The target was the Lcl C-terminal domain-containing protein from Pseudoalteromonas.

Target sequence: MKLKLLYALATISLSFNIAAAQTCYDGADTTTPTDRFTINTDGTVSDTETGLMWQRCSYGQTYNTETKLCEGSTPSLTWQEALRGAKNDTTADYDDWQMPNIKELASILEHSCTEPSINEEVFFGTKLQNYWSNTSGVSTMSSAWVYQFDSGLNSLHAKTSNVYLRLVRYEE

Starting binder sequence: MTIEELFKLATEVMKQVPHKTAQDRKAMKLLSEATVGLAMVEDMSDEEAEKVYKEGLKNVKKVKKMYPKLLADLAKKHGVDV

None of these binders was made or assayed, so every structure and binding effect described here is a computed prediction.

## Design 1: p.Thr11Ser and p.Val17Ala

The first design shortened two binder side chains. Thr11, in helix 1, had rested against the target's Val138, while Val17, in the following loop, had hydrogen-bonded through its backbone to the target's Lys103. The predicted effect was strongly negative, and the starting design remained the incumbent.

The variant could not be placed on the target with confidence. Alanine can make the same backbone bond as valine, so lost packing or altered loop shape seemed likelier explanations, though neither replacement was tried alone.

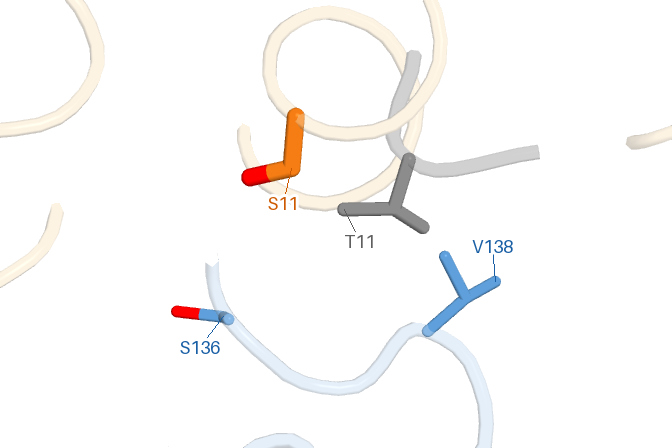
The binder's p.Thr11Ser near target Ser136 and Val138, with the old side chain in gray, the new one in orange and target residues in blue. The close-ups each come from a single predicted structure, whose polar contacts are dashed; the text counts only contacts that most of the models share.

## Design 2: p.Arg25Leu and p.Ser32Val

Two polar residues in the binder's helix 2 became hydrophobic. Arg25 had lain against target Thr50, and Ser32 had only grazed target Asn101 and Asn134. Together they had a large negative predicted effect, and the incumbent stayed.

The binder adopted a different pose, with Leu25 against the target's Tyr25, Ser112, Cys113 and Thr114, and Val32 against its His111 and Tyr147. Removing polar groups may have made the original site less suitable.

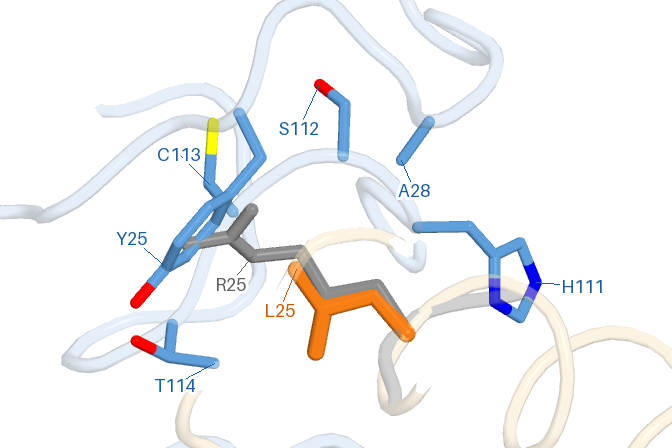
The binder's p.Arg25Leu near target Tyr25, Ser112, Cys113 and Thr114, with the old binder laid onto the new pose.

## Design 3: p.Lys15Tyr

Lys15, in the binder's helix 1, had leaned on target Val138. With tyrosine there, the predicted effect was strongly positive, and this design became the incumbent.

Tyr15 packed against the target's Thr135, Val138 and Trp145, and hydrogen-bonded to Trp145 and the backbone of Ser136 and Val138. A rigid ring with a hydroxyl probably suited this partly polar surface better than a flexible, charged chain. Nearby, the backbone of binder Met14 gained a hydrogen bond to target Lys103.

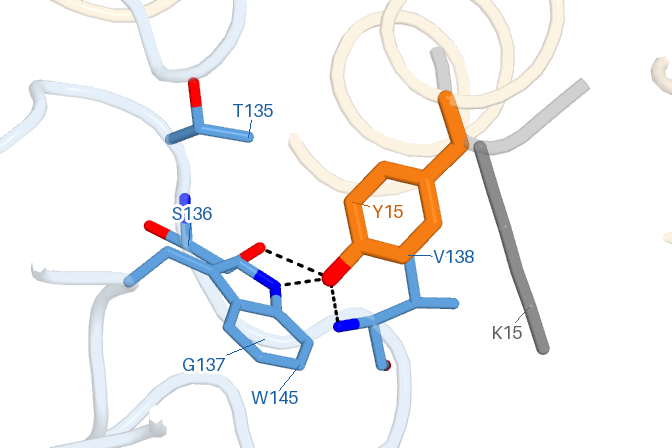
The binder's p.Lys15Tyr with target Thr135, Ser136, Gly137, Val138 and Trp145.

## Design 4: p.His19Leu and p.Ser32Asn

In the incumbent, the binder's loop residue His19 touched target Lys103, and Ser32 hydrogen-bonded to target Asn101. Replacing both had a positive predicted effect, so they joined Tyr15 in a new incumbent.

The pose shifted. Leu19 settled against target Thr50 and Glu104, while Asn32 kept the bond to Asn101 and added one to target Tyr170. The longer amide plausibly bridged these polar partners, but its contribution could not be separated from the leucine's. Tyr15 now bonded through its backbone to target Lys103.

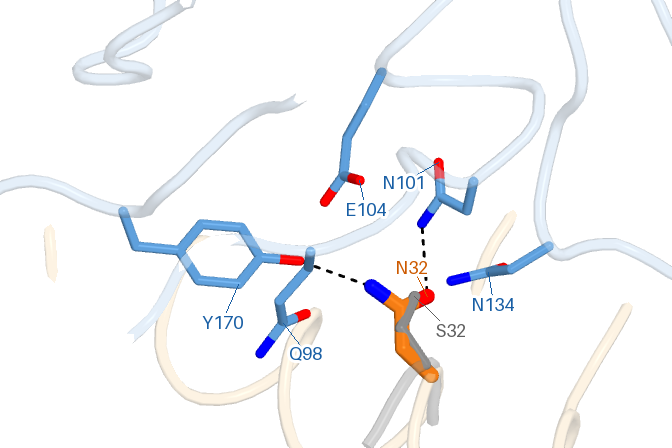
The binder's p.Ser32Asn with target Gln98, Asn101, Glu104, Asn134 and Tyr170.

## Design 5: p.Phe7Met and p.Tyr15Arg

This design removed two aromatic rings from the binder's helix 1. Phe7 had covered target Ser136, Val138 and Met141, and Tyr15 had made its backbone bond to Lys103. The predicted effect was neutral, leaving the incumbent in place.

Met7 retained only the Met141 contact, and Arg15 preserved the backbone bond. In the shifted pose, position 15 apparently depended less on its side chain.

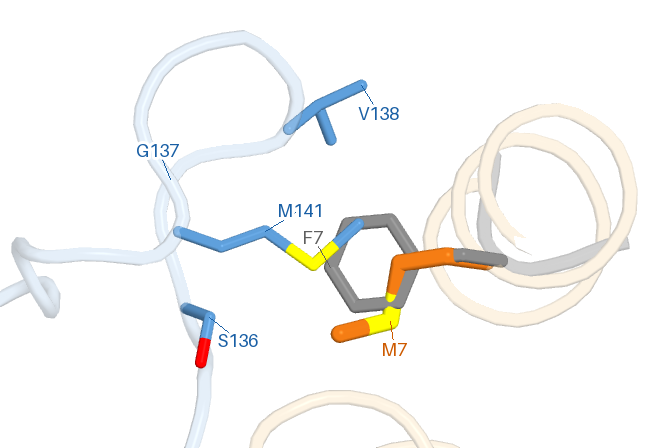
The binder's p.Phe7Met with target Ser136, Gly137, Val138 and Met141.

## Design 6: p.Pro18Tyr

Pro18, in the binder's loop, had scarcely reached target Lys103. Tyrosine in its place produced a strongly negative predicted effect and was not kept.

No reliable pose emerged. Because proline restricts the backbone, it may have held the loop in shape for its neighbors Val17 and Leu19, despite touching so little itself.

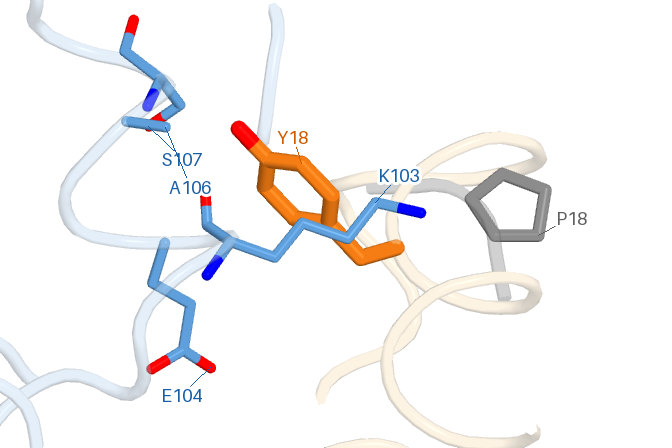
The binder's p.Pro18Tyr near target Lys103, Glu104, Ala106 and Ser107, with the variant laid onto the earlier design's pose.

## Design 7: p.Lys8Trp and p.Ala39Val

Both replacements added bulk to the binder. Lys8 in helix 1 had contacted target Val138, while Ala39 in helix 2 had brushed target Ser136, Met141 and Lys159. The prediction showed essentially no change, and the incumbent held.

Trp8 still touched only Val138. Val39 reached target Trp79 and Met141, but binder Met40 lost its contact with Trp79, suggesting an exchange of packing with no net gain.

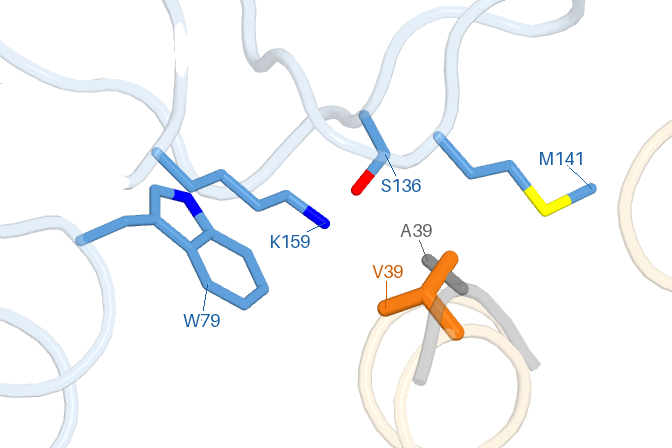
The binder's p.Ala39Val with target Trp79, Ser136, Met141 and Lys159.

## Design 8: p.Val36Trp

Val36, in the binder's helix 2, had sat against target Leu83 and Asn134. The predicted effect of tryptophan was negative and large, so valine stayed.

Trp36 touched only Leu83, and binder Asn32 traded its hydrogen bond to target Tyr170 for one to Gln98. The indole was probably too large for this spot and disturbed how the helix sat.

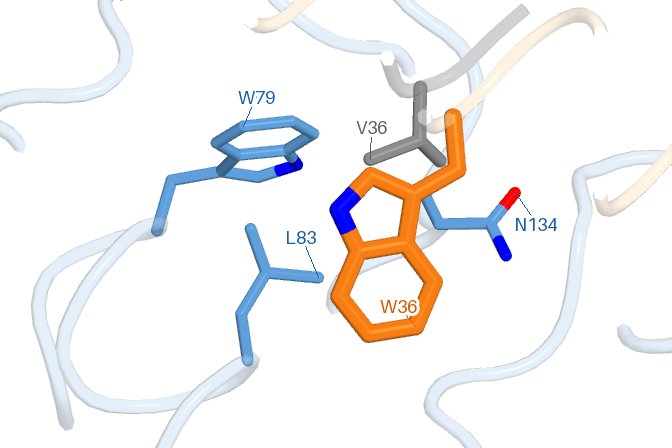
The binder's p.Val36Trp with target Trp79, Leu83 and Asn134.

## Design 9: p.Arg25Phe

The incumbent's Arg25 hydrogen-bonded to the backbone of target Thr50 and Glu171 and lay along target Gly51 and Tyr170. Phenylalanine had a strongly negative predicted effect and was dropped.

Phe25 packed against Thr50 and Tyr170 but could not make those hydrogen bonds. Binder Leu19 and Met28 also lost contact with Thr50 and Tyr170, respectively. The arginine likely anchored this region through its polar tip, which would also fit the result with leucine in design 2.

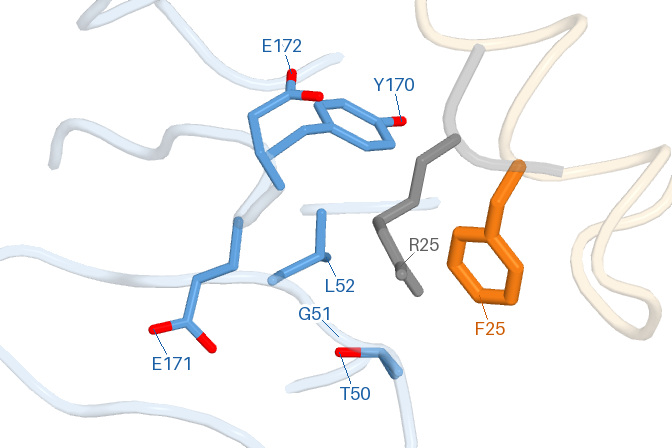
The binder's p.Arg25Phe with target Thr50, Gly51, Leu52, Tyr170, Glu171 and Glu172.

## Design 10: p.Leu19Phe

Here the binder's Leu19, which touched target Thr50 and Glu104, became aromatic. The predicted effect was about nil, and leucine was retained.

Phe19 kept both contacts and extended to target Leu52, Lys103 and Tyr170. However, binder Phe7 and Lys8 left target Val138, and Arg25 left Gly51. Such rearrangements may have offset the broader packing.

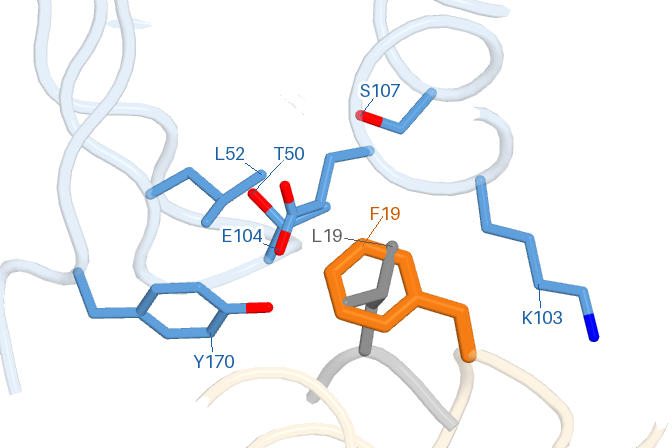
The binder's p.Leu19Phe with target Thr50, Leu52, Lys103, Glu104, Ser107 and Tyr170.

## Design 11: p.Lys29Ser and p.Ala39Ile

In the binder's helix 2, Lys29 had packed against target Tyr170, and Ala39 had been at the edge of contact with target Ser136, Met141 and Lys159. This pair's predicted effect was negative, and the incumbent stood.

Ser29 still touched Tyr170. Ile39 met target Trp79, Ser136 and Met141, while binder Met40 again lost Trp79. Either thinner coverage of Tyr170 or crowding by isoleucine could have been responsible.

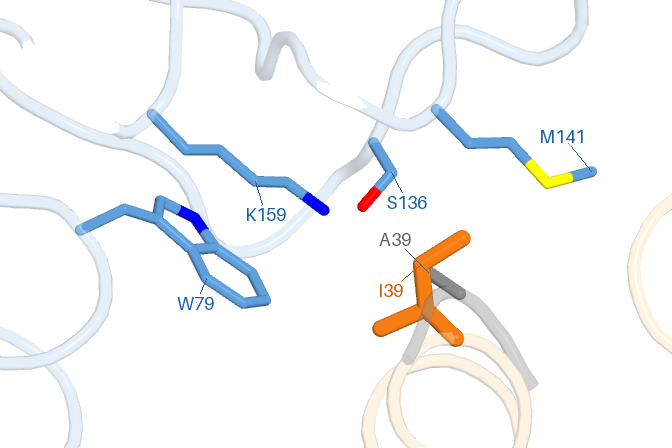
The binder's p.Ala39Ile with target Trp79, Ser136, Met141 and Lys159.

## Design 12: p.Lys8Glu

This replacement reversed the charge of binder Lys8, which rested on target Val138. Its predicted effect was neutral, and it was not carried forward.

Glu8 kept the same contact. With lysine, glutamate and tryptophan all tolerated, this position seemed to ask little of its side chain.

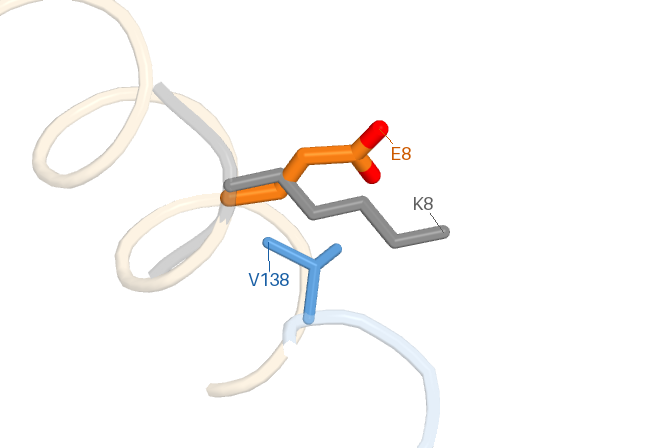
The binder's p.Lys8Glu with target Val138.

## Design 13: p.Thr11Tyr

Binder Thr11, also against target Val138, was enlarged to tyrosine. No appreciable predicted effect followed, so the incumbent remained.

Tyr11 added contact with target Thr135. There was apparently room for a ring, but little to gain from it.

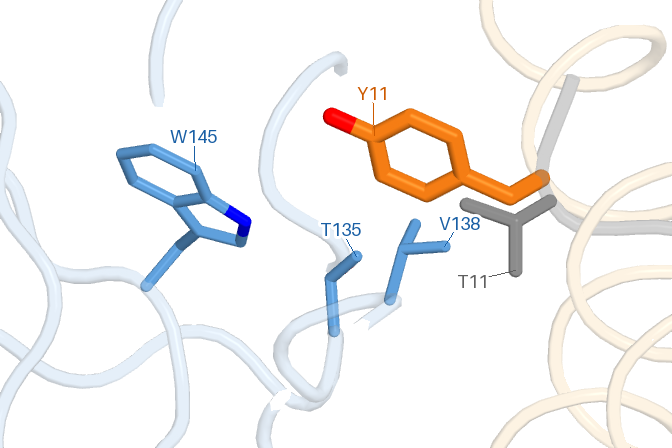
The binder's p.Thr11Tyr with target Thr135, Val138 and Trp145.

## Design 14: p.Gln16Ile

Gln16, at the end of the binder's helix 1, had only skimmed target Lys103. For isoleucine the predicted effect was negative, and glutamine stayed.

Ile16 was just as peripheral, yet the distant binder Asn32 lost its hydrogen bond to target Tyr170. The local contacts did not explain the result.

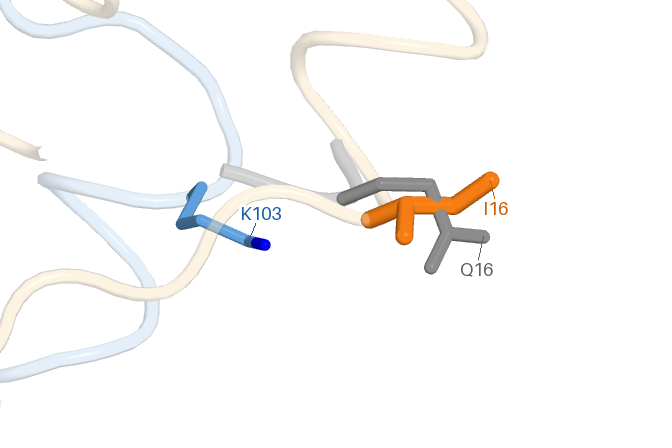
The binder's p.Gln16Ile with target Lys103.

## Design 15: p.Phe7Glu and p.Leu19Asn

Two hydrophobic binder residues became polar: Phe7, which had covered target Ser136, Val138 and Met141, and Leu19, which had touched target Thr50 and Glu104. A large negative effect was predicted, and neither was kept.

Glu7 held only Met141, Asn19 found no stable partner, and binder Arg25 lost its bond to the Thr50 backbone. Reduced hydrophobic packing was a likely cause, though either replacement could have dominated.

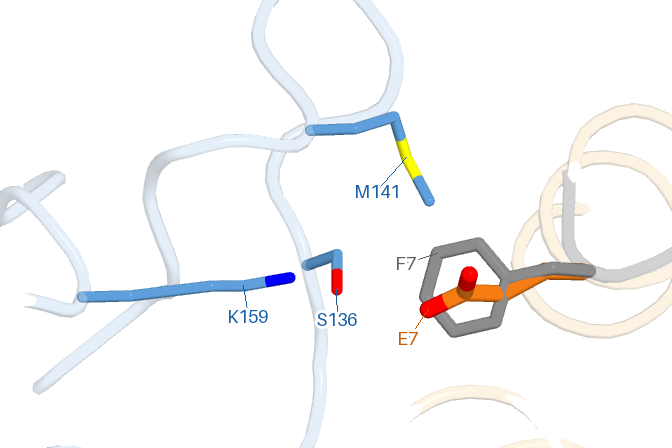
The binder's p.Phe7Glu near target Ser136, Met141 and Lys159, with the old binder laid onto the new pose.

## What the predictions favored

The overall best was design 4, carrying p.Lys15Tyr, p.His19Leu and p.Ser32Asn. It had a confidently modelled interface and a strongly positive predicted effect relative to the start.

Final binder sequence: MTIEELFKLATEVMYQVPLKTAQDRKAMKLLNEATVGLAMVEDMSDEEAEKVYKEGLKNVKKVKKMYPKLLADLAKKHGVDV

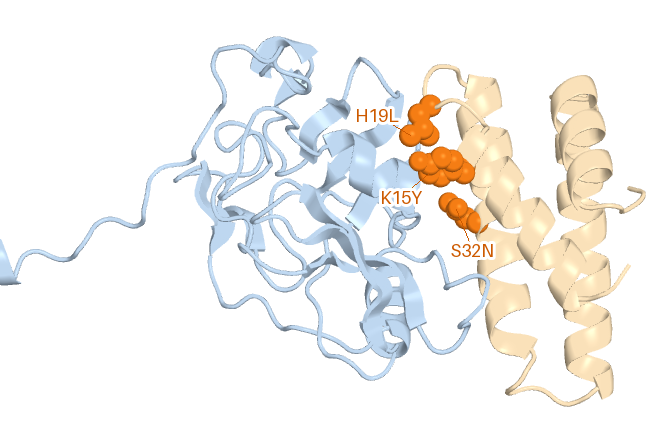
The whole final complex, with the target in pale blue, the binder in pale orange and side chains that differ from the start as orange spheres.

On the binder's helix 2, the predictions favored polar anchors beside compact packing: Arg25 reaching the target's Thr50 and Glu171 backbone, Asn32 bridging its Asn101 and Tyr170, and a small Val36 against its Leu83 and Asn134. Binder Met28 and Lys29 covered target Tyr170, and Met40 met target Trp79.

On helix 1 and the loop, they favored phenylalanine or methionine at binder position 7, by target Met141, and leucine or phenylalanine at 19, by target Thr50 and Glu104. Tyrosine at 15 gave the clearest single gain, although arginine was tolerated after the pose shifted. Proline at 18 may have supported the backbone bonds from binder positions 15 and 17 to target Lys103.

The predictions argued against a hydrophobic residue at binder position 25, tryptophan at 36, tyrosine at 18 and isoleucine at 16. They also disfavored shortening 11 and 17 together, or making both 7 and 19 polar. Extra bulk at 8, 11, 19 or 39 brought no predicted gain, even where it touched more of the target.